# Fitting antibody loops to the helices of a DUF1311 protein

A leucine lies exposed on a helix of the DUF1311 domain-containing protein from Hyphomicrobiales, an oily side chain with a glutamate about a turn away on either side. Here an antibody Fv directed at that surface was edited one residue at a time. Nothing was measured: the structures are predictions, and every outcome was inferred from them.

Target sequence: MRLPVAVALCLAALPAAAQDWDCDKPADLPQQGMNWCAYQDWQRADRALNVAWPLVVEKAKALDEINREYHPEQANFHDNLLKAQRAWIDYRDGHCGAEGAQYTGGSIRPLIENSCKAQMTRMRTEELLLLLEEG

Starting antibody: VH: QVQLVQSGAEVKKPGSSVKVSCKASGGVFRLYAISWVRQAPGQGLEWMGGILPIDETTNYAQKFQGRVTITADESTSTAYMELSSLRSEDTAVYYCARKRRYDKGSALAYWGRGTLVTVSS VL: DIQMTQSPSTLSASVGDRVTITCRASEGISNYLAWYQQKPGKAPKLLIYKATSLQSGVPSRFSGSRSGTEFTLTISSLQPDDFATYYCQQSYSSPLTFGGGTKVEIK

Predicted structure:
């Protein structure tokens, strides 16, 4: 019985996102390489944020559960955390977009935007980790 | 509470290797760089290298490049430092230390008690 | 590599004295400078981070300051518990580097 139709998608996964840029000294690269290295740096920062985020969410839910019995209208740690994170995403994208807009028409704009996002994401991760402290 | 617990003292012969462990508890192991710092008897502190566990990025001081290997095991929250081709000058207390905070340039706030490695014939 | 030059190497002082230890970086390190205290047989203890910020649990008689690439640890009134060796360390770039240490001894 010879039936499964195999769809070959090898060429659909073009290595256009494949890179051979060495990010050890990104300032030595052409602009395309610097832009790509800044994007990779933002992705590294984002991975760290995504490690911290569920830990803070778990703490927020646990504290709200403890407080539900005696302080129900104040058991809103999780809700405020979500509100803050959504606002922060909008702020990051808006602010970094504004920084990038100073270089409209230039090939440097992705470098500026991605570097901004990487820095802001690391700062946010620090804030989230501080919320894991008791206090 | 962040704590770093190191493996016990070791006596080694010249030419051998030593592997010191550093188990972290408290905090988020994956996100904080672990440094290895040594101190020979009567001498100052010397940074050997470090690792960021989430992506296993390592940096080594030039003096130790080629002889030191630093690794991390996320499943056990343990960092390791292996020093090869031991000489008598490698007799020292070996410390692991963790960054105070996540951010770049953070100082080393949490220290293990140290592991004495003695290299003698 | 960024070299950290620490002075003096040894300092004799009495309880109640004002003690000053200096550390100079061979190039700009911003405020990424830490001070550690170490007693014999013990691990270093962080005193000051970011040049001037006092670590939690450290007595207020300890302070740090910066002028350009020159950094200072000050103990305003030396106490018996303060006889120890002190190290500066830059955390600006790899390799992280320590000063040579200052041993504060009882006079």
């Amino acid at each position: 019985m010879r039936l499964p139709v195999a769809v070959a998608l090898c060429l659909a996964a073009l290595p256009a996102a494949a890179q051979d840029w060495d990010c050890d000294k990104p300032a030595d690269l052409p602009q395309q390489g610097m832009n790509w290295c800044a994007y990779q740096d933002w992705q590294r920062a984002d991975r760290a944020l995504n490690v911290a985020w569920p830990l803070v969410v778990e703490k927020a839910k646990a504290l709200d559960e403890i407080n539900r019995e005696y302080h129900p209208e104040q058991a809103n740690f999780h809700d405020n955390l979500l509100k803050a994170q959504r606002a922060w995403i909008d702020y990051r994208d808006g602010h970094c977009g504004a920084e990038g807009a100073q270089y409209t028409g230039g090939s440097i704009r992705p470098l500026i935007e991605n570097s901004c996002k990487a820095q802001m994401t690391r700062m946010r991760t620090e804030e989230l980790l501080l919320l894991l402290e008791e206090g | 509470q962040v704590q770093l617990v190191q493996s016990g003292a070791e006596v080694k012969k010249p030419g051998s290797s030593v592997k010191v462990s550093c188990k972290a508890s408290g905090g988020v192991f994956r996100l904080y760089a672990i440094s290895w710092v040594r101190q020979a008897p009567g001498q100052g502190l010397e940074w050997m290298g470090g690792i960021l566990p989430i992506d296993e990025t390592t940096n080594y001081a030039q003096k130790f490049q080629g002889r030191v290997t630093i690794t991390a095991d996320e499943s056990t929250s343990t960092a390791y430092m292996e020093l090869s081709s031991l000489r008598s000058e490698d007799t020292a207390v070996y410390y692991c230390a963790r960054k105070r905070r996540y951010d770049k340039g953070s100082a080393l706030a949490y220290w293990g008690r140290g592991t004495l490695v003695t290299v003698s014939s | 590599d960024i070299q950290m030059t620490q002075s003096p190497s040894t300092l004799s002082a009495s309880v109640g004295d004002r003690v000053t230890i200096t550390c100079r970086a061979s190039e700009g390190i911003s405020n990424y400078l830490a001070w550690y205290q170490q007693k014999p047989g013990k691990a270093p203890k962080l005193l000051i981070y970011k040049a001037t910020s006092l670590q939690s649990g450290v007595p207020s008689r300890f302070s740090g300051s910066r002028s350009g690439t020159e950094f200072t640890l000050t103990i305003s009134s030396l106490q018996p518990d303060d006889f120890a060796t002190y190290y500066c360390q830059q955390s600006y770039s790899s390799p992280l580097t320590f000063g040579g240490g200052t041993k504060v001894e009882i006079k």

Numbering runs sequentially along each chain rather than following an antibody scheme.

That leucine, target L129, met heavy L31 and heavy Y102 in the starting model. In CDR-H1, heavy L31 also touched target A48 and V51, and heavy V28 rested on target L55. In CDR-H2, heavy I54 lay against target A48. In CDR-H3, heavy Y102 also reached target R122 and T125, heavy R101 leaned on target L130, and heavy D103 sat against target E126.

Each variant was built from, and compared with, the working design, meaning the best one so far.

## 1. Heavy I54K

Heavy I54K, in CDR-H2, scored far below the working design. The isoleucine had rested against target A48, but with lysine the antibody could not be placed with confidence. A positive charge probably suited neither that small nonpolar residue nor the nearby target R44 and R47.

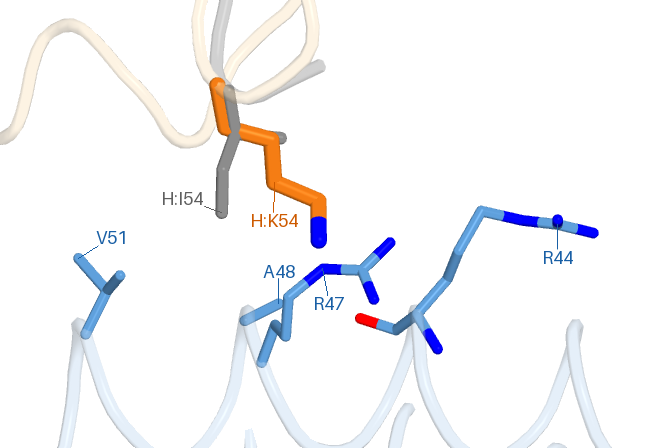
Heavy I54K laid onto the earlier pose, with the old side chain gray, the new one orange, and target R44, R47, A48 and V51 blue. Only one of the repeated predictions is pictured each time, with dashes for its possible hydrogen bonds; the text counts only contacts that most of the models share.

## 2. Heavy Y102R

In CDR-H3, heavy Y102R produced a variant that scored far below the working design. Tyrosine had spanned target R122, T125 and L129, while arginine gave no reliable pose. Likely costs were the loss of a broad aromatic surface and the arrival of a like charge near target R122.

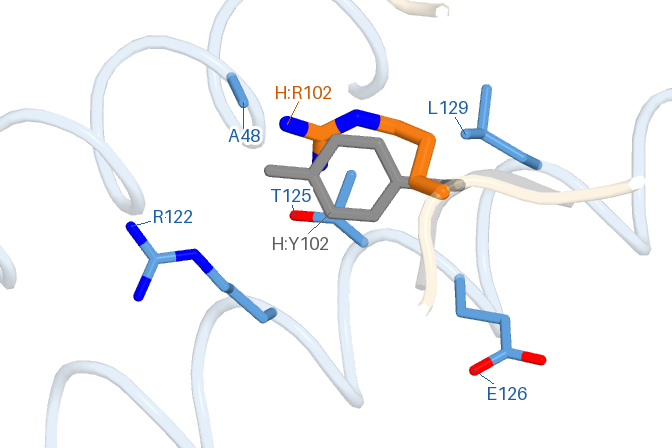
Heavy Y102R overlaid on the earlier pose, with target A48, R122, T125, E126 and L129.

## 3. Heavy D55K

The CDR-H2 charge reversal heavy D55K scored far below the working design. Aspartate had only grazed target R44, yet the prediction became uncertain with lysine in its place. Charges act beyond touching distance, so an acid may have suited this arginine-rich neighbourhood better than a base.

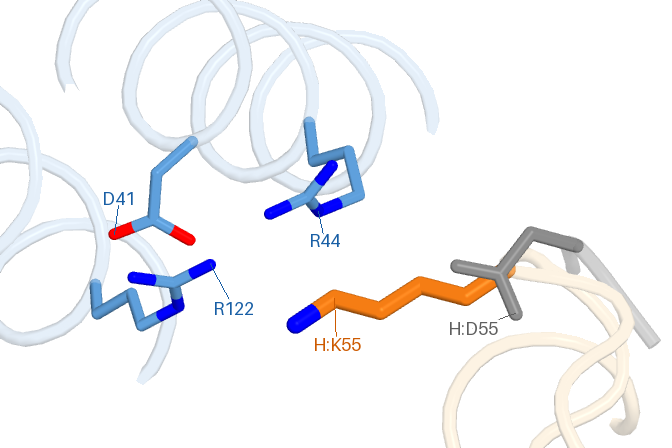
Heavy D55K superimposed on the earlier pose, near target D41, R44 and R122.

## 4. Heavy A107S

With heavy A107S, in CDR-H3, the variant scored far below the working design. The alanine had made no consistent contact with the target, and adding a hydroxyl left no dependable pose. The contacts did not explain this result.

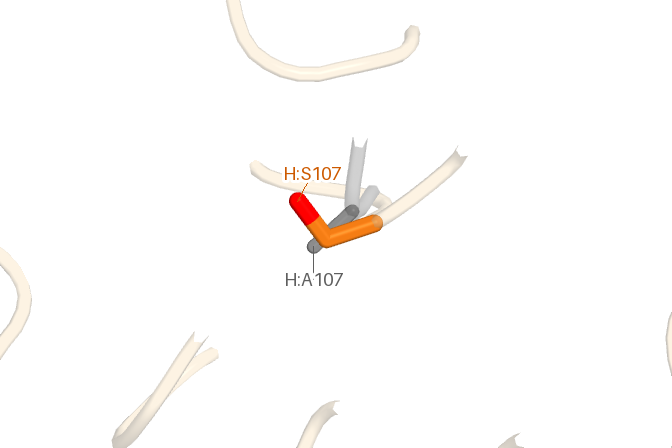
Heavy A107S laid onto the earlier pose, with no target residue near enough to draw.

## 5. Heavy R30L

Heavy R30L, in CDR-H1, scored above the working design. Arginine had merely brushed target V51, whereas leucine settled against it. A valine side chain offers nothing to a charged group, so pairing it with another branched hydrocarbon probably made better use of that surface. The edit was carried forward.

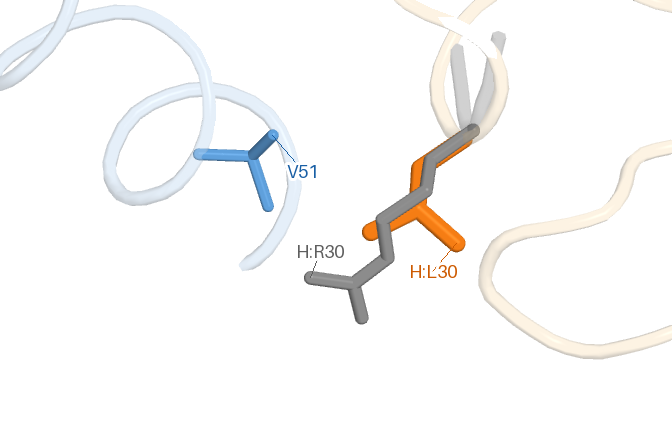
Heavy R30L beside target V51.

## 6. Heavy D103S

Adding heavy D103S in CDR-H3 gave a variant that scored above the working design. Aspartate had held its negative charge close to target E126. Serine instead hydrogen-bonded to that glutamate, through both side chain and backbone. The gain plausibly came from exchanging repulsion for a compatible polar contact. The working design now carried heavy R30L and D103S.

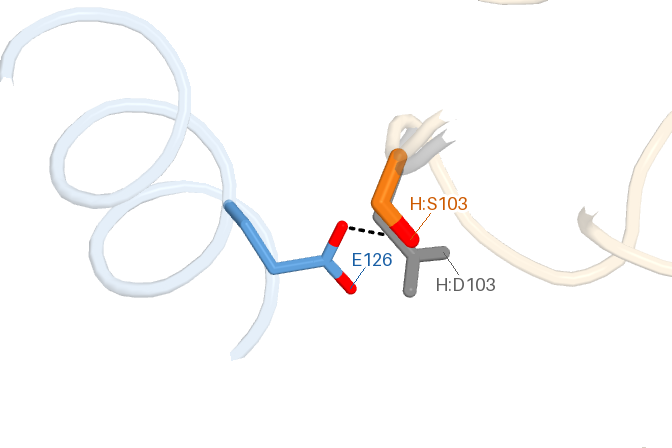
Heavy D103S beside target E126.

## 7. Heavy L31M

Heavy L31M, in CDR-H1, scored below the new working design. Leucine had nestled among target A48, V51, A52 and L129, and methionine kept all but A52. New contacts from heavy I54 to target V51 and heavy D55 to target R44 did not compensate. The flexible, unbranched side chain may have filled the space less snugly.

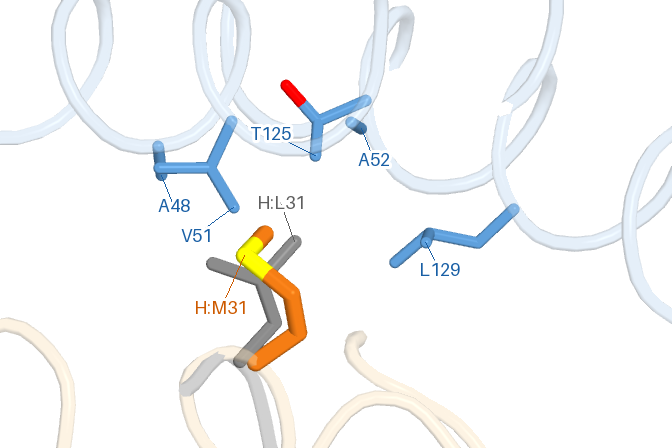
Heavy L31M among target A48, V51, A52, T125 and L129.

## 8. Heavy L31D

An acid at the same position, heavy L31D, scored far below the working design. Leucine's fit against target A48, V51, A52 and L129 gave way to a complex too uncertain to interpret. Burying a carboxylate there would presumably strip away its water without supplying a polar partner.

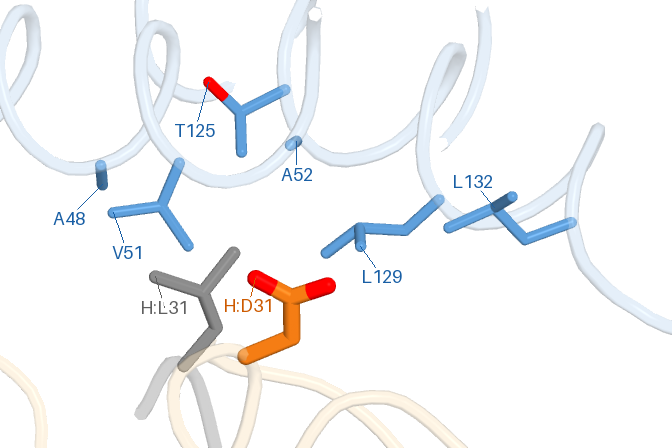
Heavy L31D overlaid on the earlier pose, with target A48, V51, A52, T125, L129 and L132.

## 9. Heavy D55W

The variant carrying heavy D55W scored far below the working design. Where aspartate had skimmed target R44, tryptophan pressed against target A45, A48, R122 and T125, and the antibody shifted. Salt bridges formed from heavy E56 to target R44 and heavy E74 to target R47, and heavy R101 gained packing against target E133.

However, heavy I54 lost target R47, and heavy R101 lost target E126 and L130. The bulky ring seemingly won its contacts by displacing a better overall arrangement.

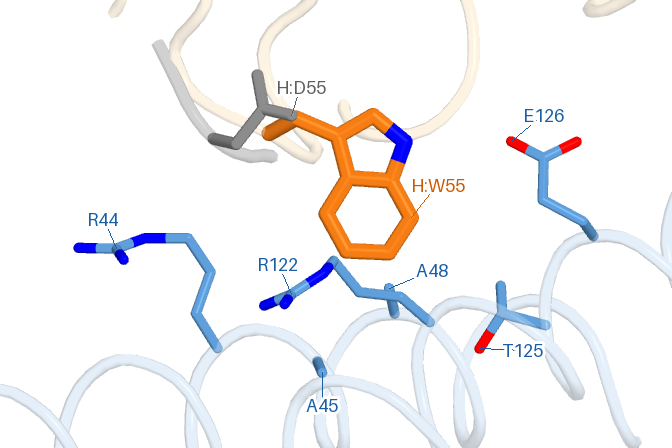
Heavy D55W, with the old binder laid onto the new pose, beside target R44, A45, A48, R122, T125 and E126.

## 10. Heavy Y102L

Heavy Y102L scored far below the working design. The tyrosine there touched target A48, R122, T125, E126 and L129. Leucine kept the last three and added a backbone hydrogen bond to E126, but missed A48 and R122.

Elsewhere, heavy L31 lost target A52, heavy I54 lost target A48, and heavy R101 lost target L130. The ring's reach may therefore have helped seat all three heavy loops.

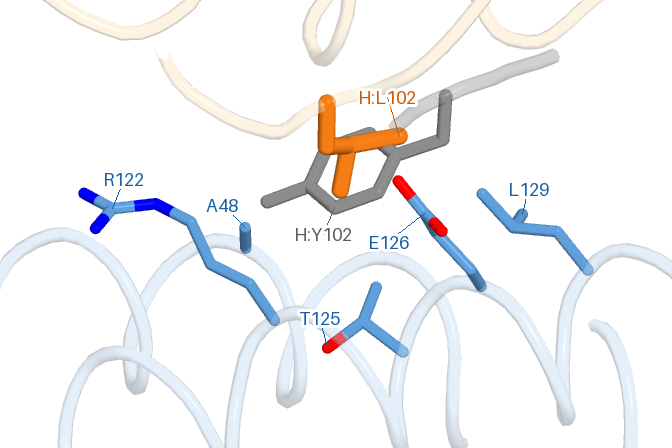
Heavy Y102L with target A48, R122, T125, E126 and L129.

## 11. Heavy I54L

Swapping isomers with heavy I54L left the variant scoring about level with the working design. Both side chains lay against target R47 and A48, suggesting that nonpolar bulk mattered more here than the position of the branch. Isoleucine was retained.

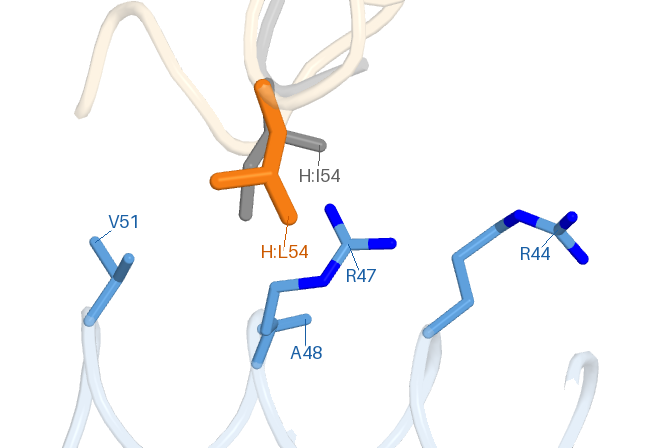
Heavy I54L near target R44, R47, A48 and V51.

## 12. Heavy L31Y

The aromatic edit heavy L31Y scored far below the working design. Tyrosine kept all of leucine's partners, added target T125 and hydrogen-bonded to the backbone of target A48 and A52. Heavy D55 also gained target R44.

Meanwhile, heavy V28, L30 and I54 came away from target L55, V51 and R47, respectively. The larger residue probably acted as a wedge, improving its own contacts at its neighbours' expense.

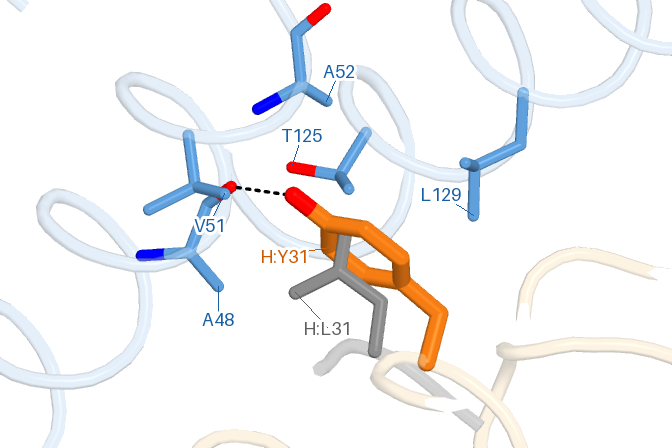
Heavy L31Y among target A48, V51, A52, T125 and L129.

## 13. Heavy Y102N

With heavy Y102N, the antibody scored below the working design. Of tyrosine's partners, the small polar asparagine kept only target L129. Target E126 also lost its packing with heavy R101 and its backbone hydrogen bond with heavy S103. Reduced coverage was again the likely cost, although the contacts did not explain why asparagine fared better than leucine.

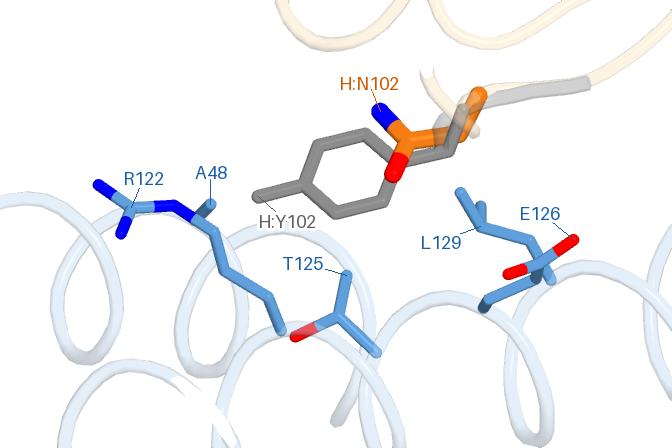
Heavy Y102N with target A48, R122, T125, E126 and L129.

## 14. Heavy V28M

Lengthening a CDR-H1 side chain through heavy V28M gave a variant that scored below the working design. Methionine still met target L55, and heavy Y32 and R101 gained packing against target E133. But heavy Y102 lost target R122, heavy R101 lost target E126, and heavy S103 lost its backbone hydrogen bond to that glutamate. The extra length may have unsettled CDR-H3 from across the interface.

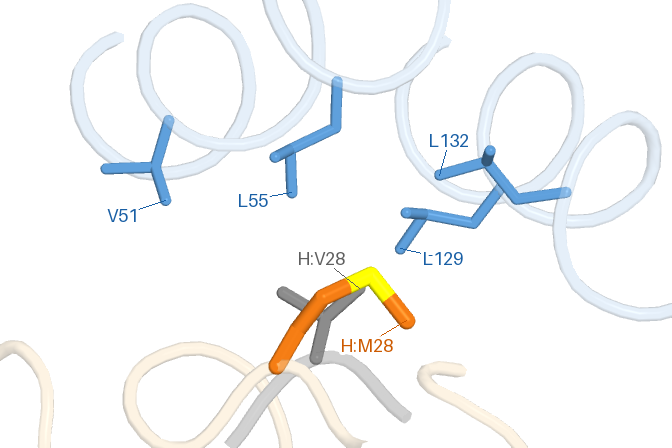
Heavy V28M near target V51, L55, L129 and L132.

## 15. Heavy V28K

Heavy V28K scored below the working design. Valine had sat against target L55, while lysine only grazed target L55 and L132. Heavy D55, R101 and S103 gained packing against target R44, E133 and E126, respectively, without making up the difference. A long, charged side chain seemed a poorer partner for these leucines than compact valine.

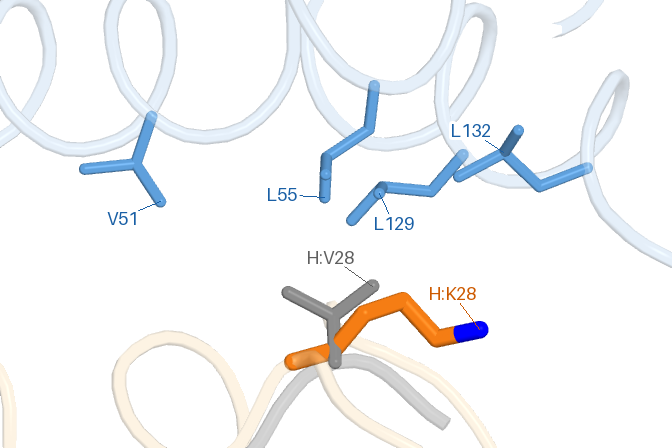
Heavy V28K near target V51, L55, L129 and L132.

## 16. Heavy L31I

The isomer swap heavy L31I scored below the working design. Like methionine, isoleucine held target A48, V51 and L129 but missed A52. A salt bridge between heavy R101 and target E133 also disappeared. With size and hydrophobicity nearly unchanged, the result pointed to shape, since isoleucine branches closer to the backbone.

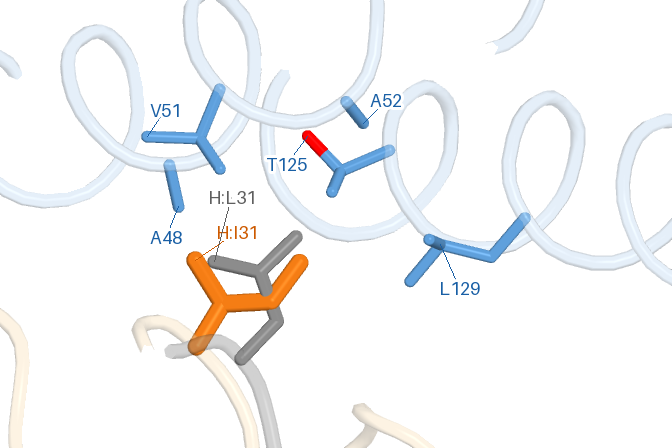
Heavy L31I among target A48, V51, A52, T125 and L129.

## 17. Heavy L31Q

Introducing an amide with heavy L31Q left the variant scoring far below the working design. Leucine had bridged target A48, V51, A52 and L129, but glutamine yielded no trustworthy placement. Together with the aspartate result, this suggested that the patch disfavored polar groups even when they carried no charge.

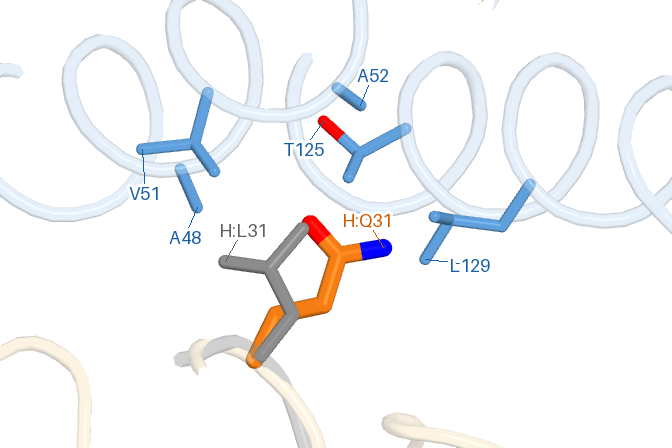
Heavy L31Q superimposed on the earlier pose, with target A48, V51, A52, T125 and L129.

## The resulting design

The best design overall combined heavy R30L and heavy D103S with an unchanged light chain. It scored far above the starting antibody, and its interface was predicted with moderate confidence.

Final antibody: VH: QVQLVQSGAEVKKPGSSVKVSCKASGGVFLLYAISWVRQAPGQGLEWMGGILPIDETTNYAQKFQGRVTITADESTSTAYMELSSLRSEDTAVYYCARKRRYSKGSALAYWGRGTLVTVSS VL: DIQMTQSPSTLSASVGDRVTITCRASEGISNYLAWYQQKPGKAPKLLIYKATSLQSGVPSRFSGSRSGTEFTLTISSLQPDDFATYYCQQSYSSPLTFGGGTKVEIK

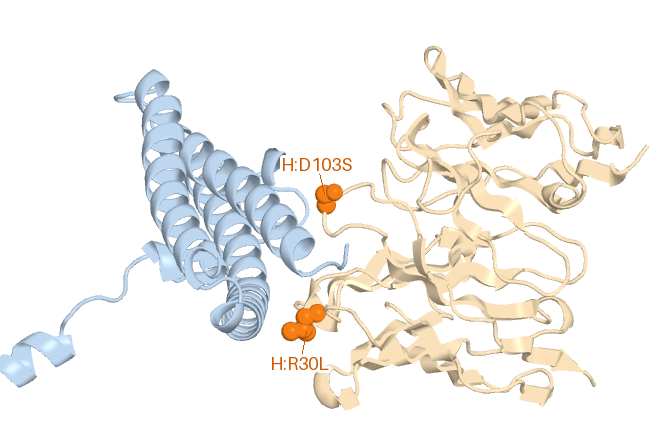
The whole final complex, with the target pale blue, the binder pale orange, and the side chains from heavy R30L and D103S as orange spheres.

## What this target wants from a binder

The predictions favored an interface centred on heavy L31 and Y102, each touching both target A48 and L129. Heavy 31 called for leucine's particular shape: methionine and isoleucine fell short, and aspartate, glutamine and tyrosine fell far short. At heavy 102, tyrosine's broad ring outdid leucine, asparagine and arginine.

Around that centre, the models favored modest nonpolar side chains: valine at heavy 28 against target L55, leucine at heavy 30 against target V51, and isoleucine or leucine at heavy 54 against target R47 and A48. On the acidic side, they preferred a neutral hydrogen-bond donor, serine, at heavy 103 facing target E126. Heavy R101 contributed a modelled salt bridge to target E133, though no edit tested it.

The predictions argued against placing acid beside target E126, positive charge near the target's arginines, or polar groups in the nonpolar centre. They also favored keeping heavy D55 and A107, despite little or no direct contact. Extra bulk at heavy 31 or 55 was best avoided, as the contacts it added came with the loss of others across the predicted interface.